Target, an HTH hxlR-type domain-containing protein: MNRTDIQNGSYADCPIRMILARISDKWSILTLFTLTQAPVMRFNELQKTIPDISQKMLTVTLRTLEEDGLVKRQIYAQVPPKVEYSLTDRAMSLLPHINSLISWAQENMDDIINDRKTRRGK

Starting antibody Fv, numbered sequentially along its heavy (H:) and light (L:) chains: VH: EVQLVESGGGVVQPGGSLRLSCVASGFSVSSNNMNWVRQAPGKGLEWVAFVEGFIGKKYYAESVRGRFTISRDDSKNTVFLQMDSLRPEDTAIYYCAKLPELLSFNVEERERAHWGQGTLVTVSS VL: QSALTQPASVSGSPGQSITISCTGTTSDGEKIYFVSWYQQHPGKAPKAIIFDVSKRPSGISNRFSGSKFGNTASLTISGLQAEDEADYYCAARTSTSLVLFGGGTKVTVL

Co-folded model of the target and the binder:
Amino acid sequence: MNRTDIQNGSYADCPIRMILARISDKWSILTLFTLTQAPVMRFNELQKTIPDISQKMLTVTLRTLEEDGLVKRQIYAQVPPKVEYSLTDRAMSLLPHINSLISWAQENMDDIINDRKTRRGK
Amino acid sequence: EVQLVESGGGVVQPGGSLRLSCVASGFSVSSNNMNWVRQAPGKGLEWVAFVEGFIGKKYYAESVRGRFTISRDDSKNTVFLQMDSLRPEDTAIYYCAKLPELLSFNVEERERAHWGQGTLVTVSS
Amino acid sequence: QSALTQPASVSGSPGQSITISCTGTTSDGEKIYFVSWYQQHPGKAPKAIIFDVSKRPSGISNRFSGSKFGNTASLTISGLQAEDEADYYCAARTSTSLVLFGGGTKVTVL
Repeated sequence: MNRTDIQNGSYADCPIRMILARISDKWSILTLFTLTQAPVMRFNELQKTIPDISQKMLTVTLRTLEEDGLVKRQIYAQVPPKVEYSLTDRAMSLLPHINSLISWAQENMDDIINDRKTRRGK
Repeated sequence: EVQLVESGGGVVQPGGSLRLSCVASGFSVSSNNMNWVRQAPGKGLEWVAFVEGFIGKKYYAESVRGRFTISRDDSKNTVFLQMDSLRPEDTAIYYCAKLPELLSFNVEERERAHWGQGTLVTVSS
Repeated sequence: QSALTQPASVSGSPGQSITISCTGTTSDGEKIYFVSWYQQHPGKAPKAIIFDVSKRPSGISNRFSGSKFGNTASLTISGLQAEDEADYYCAARTSTSLVLFGGGTKVTVL
């Protein structure tokens, strides 16, 4: 922990909050989901598989996931160069927790939506 | 309730072709990963191929890559396995299956498995 | 090549507990993930009894339980019954395979 982290004292900069924000990110979740379907995938395969993702957004998403240790990027020196993406052990350990959150959301979705309509209409 | 029914098995000479069909009822093949798993006589289970439920991307075991093609027809709720350049080691019962998925937004089916009764493929001279 | 090693057979008397192991090969250094277990009676299709290491599908008896320690998964059948006599297969994801099946274990009820 450095002095800047202490001085800011912000729960907004909390490492746990930043990691949980990754789980709520649409593109990160869809990228992780897509990578569960193959041992490895190339950038163009990912872009074609994930609906509506732009090249720029996929680039940022993969970089962020790589920096968090959730995605491994492997470069093969050949002509033309081959770049492959895969899930890390850390990502594999995260997936059961994502499934649990999805299950919870499914179980509660109708009630949450109905409550929102009632409270907003007042 | 849920049923997977395979058909199209038979006896064929090495180098021949067969097309297997799997008709599903009680659940939709769209939105689910659908698999072919085979079992040689007296042997264990071997995964062969699957078609991914989100976009329909196809994946193959190395032993069949380039020779087998999985496909599906969502309007008929049917999965196919086109088997070309058949070899004696492809002799097996071929099962159509939906297996539990590592991650899925289809919560109801994520944790479920469905298997057909299998169709026998025999490759011999 | 990658393999999931299971004992060829396990036997037990009615009412006892038995355990079937499923180990990823250490010579390949592969870790196993998302372990499932399938029961297959002779002439029948496989049936899922455990998924994701320890979860039971709806309708599966709580006599079946699963666990994993390190690179070894285990299926335990308590209160062994004659109908449990079958072949049992583990399945897992590895770094190179989306689905890899073990060689199977024949369970005999004495």

All structures and binding outcomes here are computed estimates, and none has been measured.

## Mutant 1

Q: Is H:L102V bad news for predicted binding?

A: No, it's good news, and this becomes the working design. In CDR-H3, valine keeps leucine's contact with target Thr36 and its backbone hydrogen bond to Asn99, but gives up Met92 and Leu95. L:Phe34 now meets those target residues and Pro96, suggesting that the shorter side chain makes room for the ring.

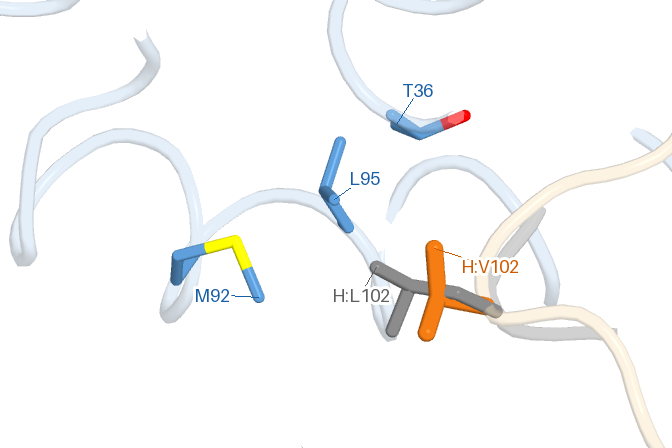
H:L102V beside target Thr36, Met92 and Leu95, with the old side chain gray, the new orange and target residues blue. Each close-up shows one of several predicted models, with close polar atoms joined by dashes; the description keeps to bonds found in a majority of the models.

## Mutant 2

Q: Is it correct that H:F54P, H:Y59R and L:R93L together outperform the working design in predicted binding?

A: No, they fall far short and are dropped. H:Arg59 trades packing against target Ala38 and Pro39 for a hydrogen bond to the Val40 backbone. L:Leu93 loses arginine's bond to the target's Thr36 backbone, and L:Phe34 leaves its hydrophobic patch. H:Pro54 remains peripheral. No single mutation can be blamed.

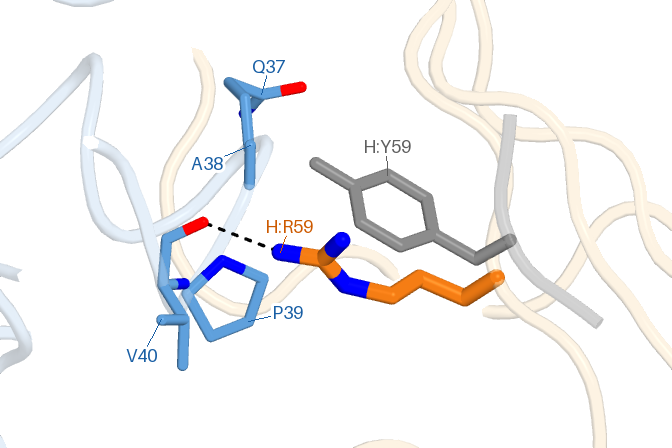
H:Y59R beside target Gln37, Ala38, Pro39 and Val40.

## Mutant 3

Q: Do H:E52Q, H:F54K and H:L103F make a weaker predicted binder?

A: A stronger one, in fact, and all are kept. H:Phe103 retains target Phe33, Thr36 and Ile98 while adding Leu95, Asn99 and Ile102. A larger ring plausibly fills this mostly hydrophobic surface better, though its contribution is not isolated. H:Gln52 settles against target Gln37, while H:Lys54 only grazes Thr49.

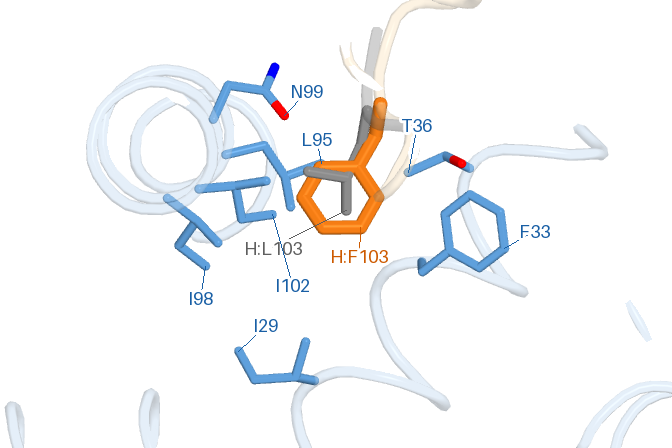
H:L103F among target residues including Phe33, Leu95, Ile98 and Ile102.

## Mutant 4

Q: What is the predicted effect of H:N106S, L:T96S and L:S97T on binding?

A: Neutral. The working design stays. These are conservative swaps at the rim: H:Ser106 loses a faint contact with target Gln106, L:Ser96 still brushes Pro39, and L:Thr97 has no lasting partner.

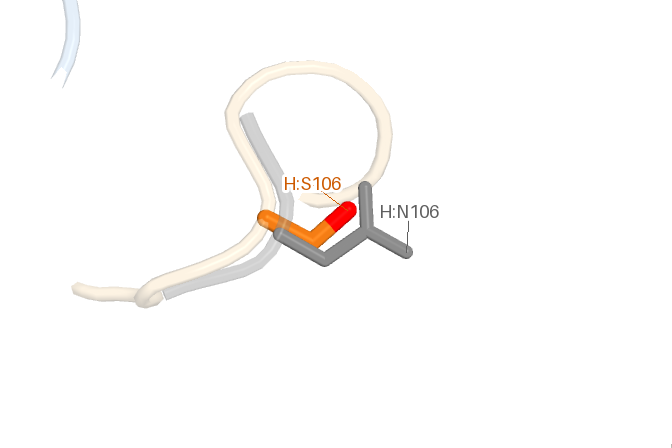
H:N106S, with no target residue near enough to draw.

## Mutant 5

Q: With L:S97T alone, would you expect a stronger or weaker binder?

A: Neither; predicted binding is comparable, and the mutation is left out. Neither serine nor threonine holds on to the target from this CDR-L3 position.

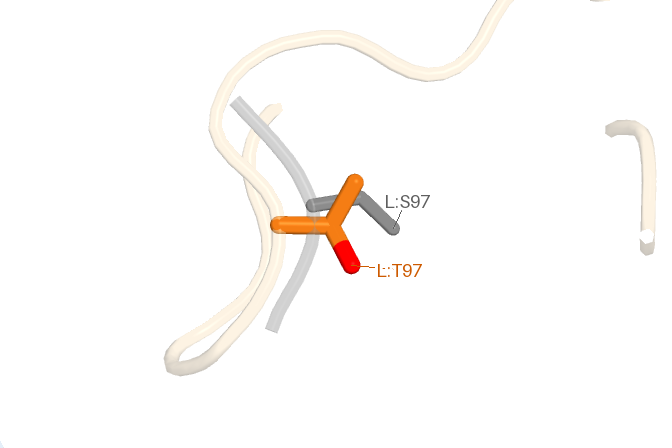
L:S97T, with no target residue near enough to draw.

## Mutant 6

Q: Is L:F34K bad news for modelled binding?

A: Yes, and it is discarded. The CDR-L1 ring rests on target Met92, Leu95 and Pro96, whereas lysine only skims Asn99. A charged side chain probably suits this nonpolar patch poorly, even though H:Val102 takes over part of it.

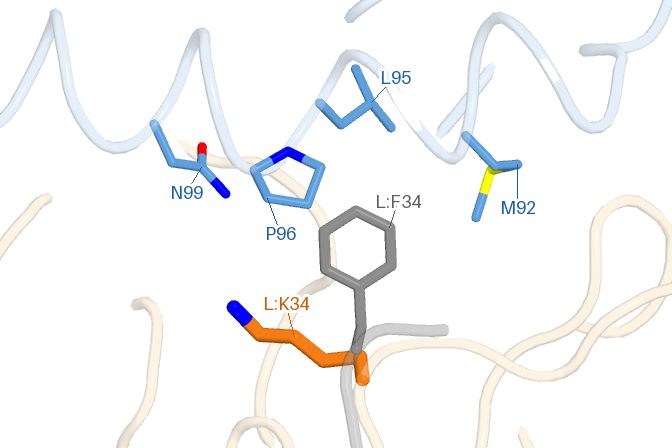
L:F34K beside target Met92, Leu95, Pro96 and Asn99.

## Mutant 7

Q: Is it correct that H:E101K, H:N106S and L:V99L together beat the working design in predicted binding?

A: Yes, and all are carried forward. Where glutamate grazes target Gln37, H:Lys101 lies against Phe33, perhaps because its long, cationic side chain suits an aromatic ring. H:Ser106 stays marginal and L:Leu99 makes no lasting contact. Elsewhere, H:Lys54 bonds to the target's Thr49 backbone, H:Asn33 shifts its bond to the Gln37 backbone, and H:Phe103 reaches Ile29. The credit belongs to the set.

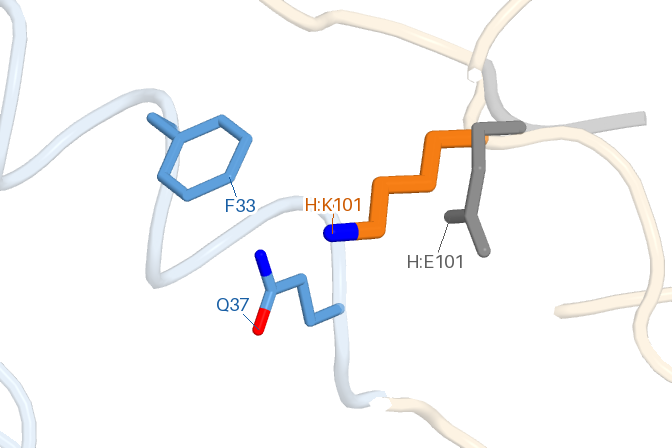
H:E101K beside target Phe33 and Gln37.

## Mutant 8

Q: Might H:N33E, H:S104F and H:R110K weaken predicted binding?

A: Yes, greatly, so none is kept. H:Lys110 loses arginine's hydrogen bonds to target Asn99 and Ser103, and H:Glu33 loses the bond to the Gln37 backbone. H:Phe104 packs against target Asn99, which serine only brushes, but apparently cannot compensate.

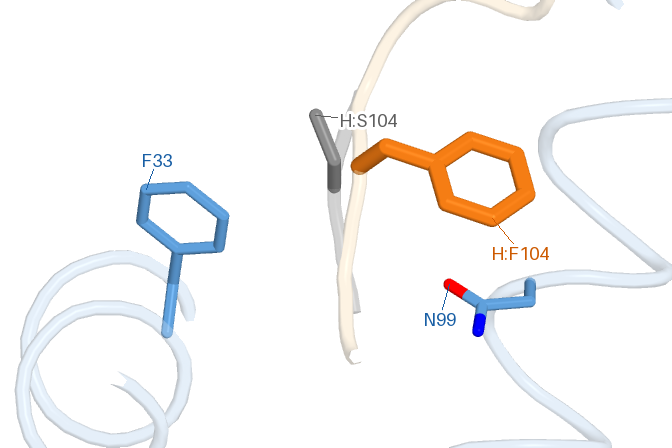
H:S104F beside target Phe33 and Asn99.

## Mutant 9

Q: Briefly, what is the effect of H:R110P on computed binding?

A: Strongly negative. The mutation is dropped. Proline cannot donate arginine's hydrogen bonds to target Asn99 and Ser103. This lone change suggests those bonds matter, although proline may also distort CDR-H3.

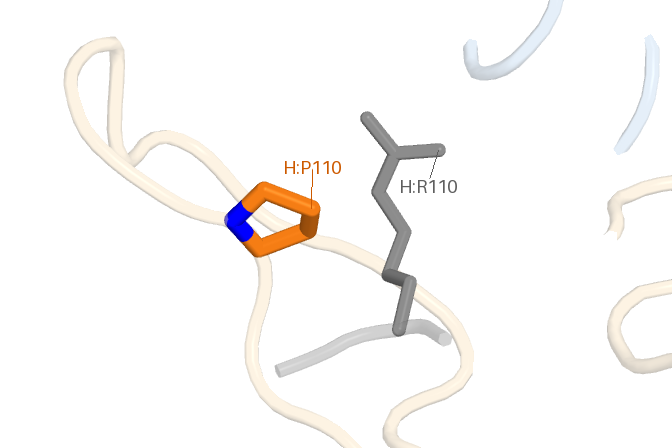
H:R110P, with the old binder laid onto the new pose and no target residue near enough to draw.

## Mutant 10

Q: Would H:Q52V, H:K54F and L:T94S give a stronger or weaker predicted binder?

A: Neither, so the working design stands. H:Val52 gains packing against target Ala38, while H:Phe54 stays against Thr49 but loses the hydrogen bond to its backbone. These effects may cancel. L:Ser94, like threonine, hardly reaches target Met92.

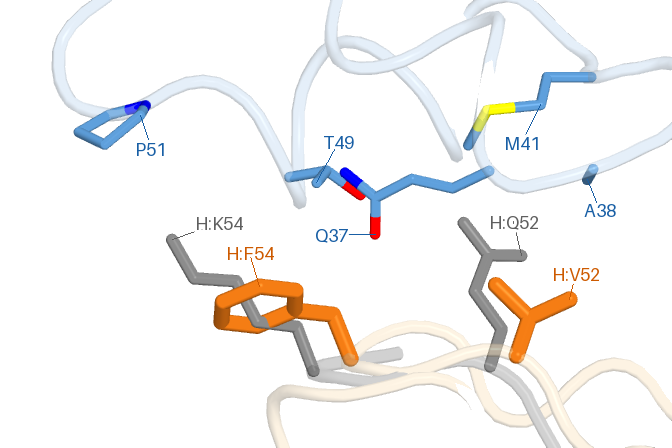
H:K54F and H:Q52V beside target Gln37, Ala38, Met41, Thr49 and Pro51.

## Mutant 11

Q: Are H:R110M, L:T94I and L:L98V bad news for predicted binding?

A: Yes, and they are set aside. H:Met110 still touches target Asn99 but lacks arginine's hydrogen bonds. The shorter L:Val98 loses target Gln37, Ala38 and Pro39, and L:Ile94 loses a faint contact with Met92. Lost bonds and lost packing may both contribute.

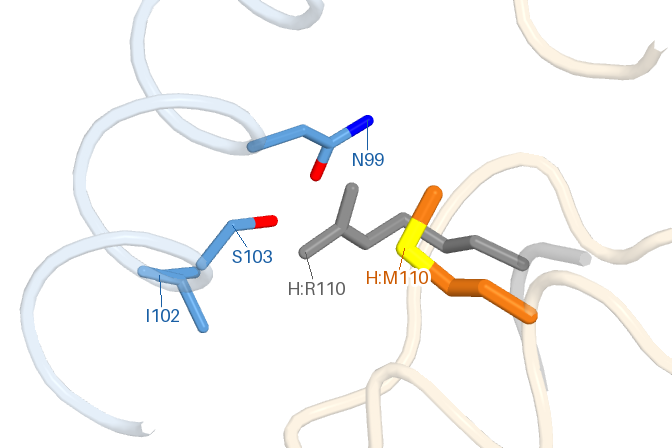
H:R110M beside target Asn99, Ile102 and Ser103.

## Mutant 12

Q: Is it correct that L:F34K, made on the current working design, improves predicted binding?

A: No, it underperforms by a wide margin and is discarded again. Lysine abandons target Met92, Leu95 and Pro96, and this time H:Val102 does not step in, which may explain the larger penalty. H:Phe103 and H:Phe105 also lose target Ile29.

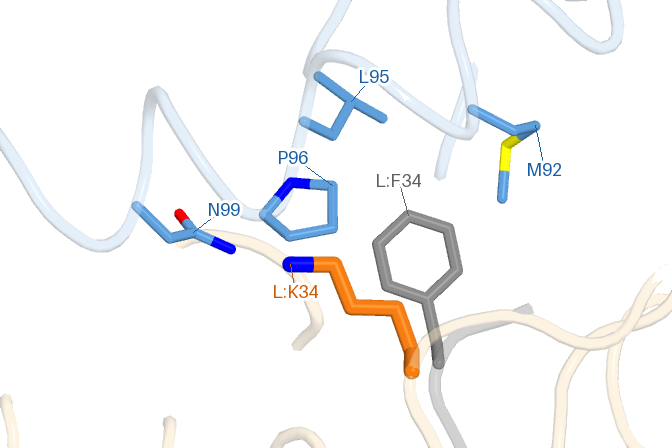
L:F34K near target Met92, Leu95, Pro96 and Asn99.

## Mutant 13

Q: Do H:F50S, H:R110T and L:Y33Q make the modelled binding weaker?

A: Yes, far weaker, and none is retained. H:Thr110 loses the bonds to target Asn99 and Ser103. L:Gln33 keeps target Met92 but gives up tyrosine's contacts with Asp89 and Ser93, and H:Ser50 loses light contacts around Ala38. This fits an important role for H:Arg110 without isolating it.

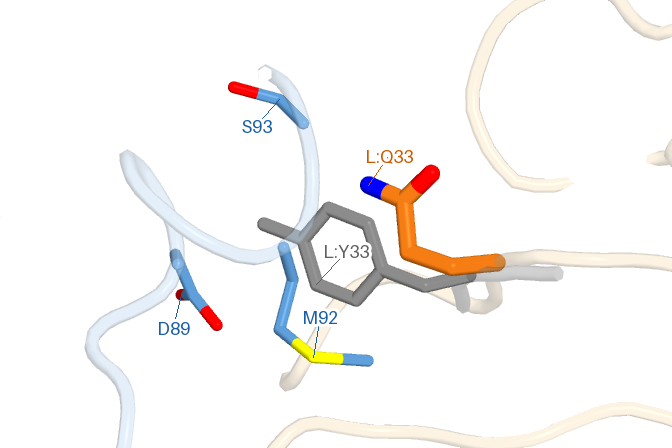
L:Y33Q beside target Asp89, Met92 and Ser93.

## Mutant 14

Q: What is the predicted effect of H:I55Y, L:Y33F and L:R93M on binding?

A: Neutral. The working design is unchanged. H:Tyr55 lies against target Glu45 and Lys48, as isoleucine does. L:Phe33 keeps tyrosine's packing without its hydrogen bond to target Asp89, and L:Met93 keeps Met92 but loses Thr36. Packing may matter more than hydrogen bonding at these light-chain positions.

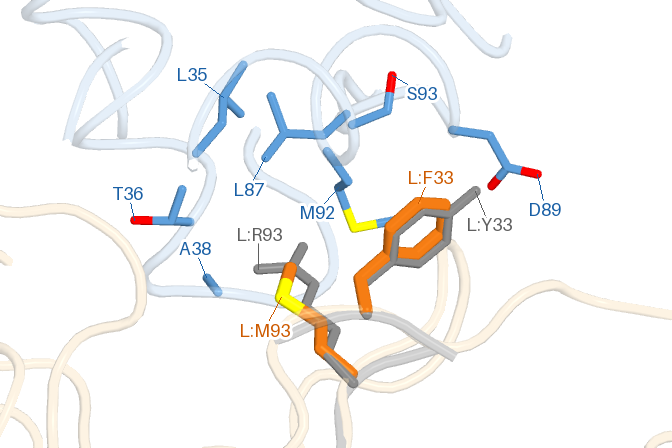
L:Y33F and L:R93M among target residues including Thr36, Asp89, Met92 and Ser93.

## Mutant 15

Q: With H:F105E, would you call the predicted binding stronger or weaker?

A: Neither; it is comparable, and phenylalanine stays. Glutamate loses the packing against target Ile29 and Ile102 but keeps the backbone hydrogen bond to Gln106. The contacts do not explain why losing the ring is tolerated.

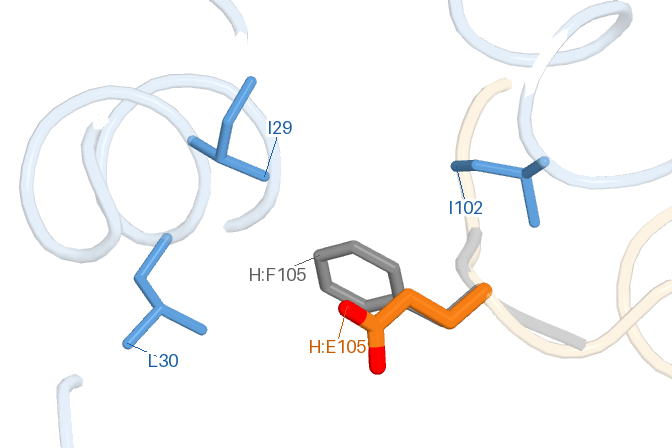
H:F105E beside target Ile29, Leu30 and Ile102.

## Mutant 16

Q: Is L:E30G bad news for computed binding?

A: No, it is neither good nor bad, and it is not adopted. Neither glutamate nor glycine engages the target steadily from this CDR-L1 position.

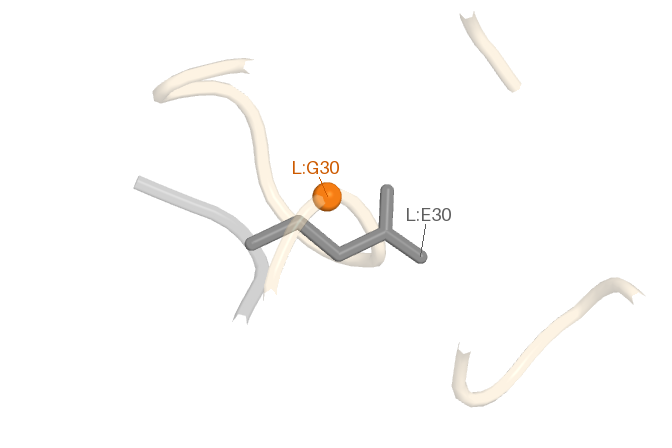
L:E30G, with no target residue near enough to draw.

## What the predictions favor

The best design overall: VH: EVQLVESGGGVVQPGGSLRLSCVASGFSVSSNNMNWVRQAPGKGLEWVAFVQGKIGKKYYAESVRGRFTISRDDSKNTVFLQMDSLRPEDTAIYYCAKLPKVFSFSVEERERAHWGQGTLVTVSS VL: QSALTQPASVSGSPGQSITISCTGTTSDGEKIYFVSWYQQHPGKAPKAIIFDVSKRPSGISNRFSGSKFGNTASLTISGLQAEDEADYYCAARTSTSLLLFGGGTKVTVL

It carries H:E52Q, H:F54K, H:E101K, H:L102V, H:L103F, H:N106S and L:V99L, and is predicted to bind far better than the start, with a confidently modelled interface.

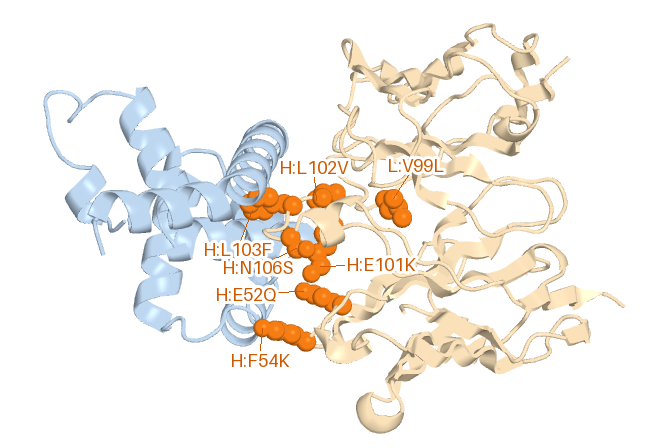
The final complex, with the target pale blue, the binder pale orange and side chains that differ from the start as orange spheres.

The predictions favor nonpolar cover for the target's helices: a compact valine at H:102, beside an aromatic L:Phe34 on target Met92, Leu95 and Pro96. They also favor H:Phe103 and H:Lys101 against target Phe33, although each arrives with other mutations. H:Arg110 appears to be the main polar anchor, bonding to target Asn99 and Ser103; every mutant that replaces it fares worse, even the one with lysine.

The predictions argue against replacing that arginine or putting lysine at L:34. Less certainly, they favor keeping the bulky H:Tyr59 and L:Leu98 near target Ala38 and Pro39, a hydrogen-bonding H:Asn33, and a ring at L:33. H:105 tolerates glutamate, and the swaps tried at outlying positions such as L:30 and L:97 bring no predicted gain.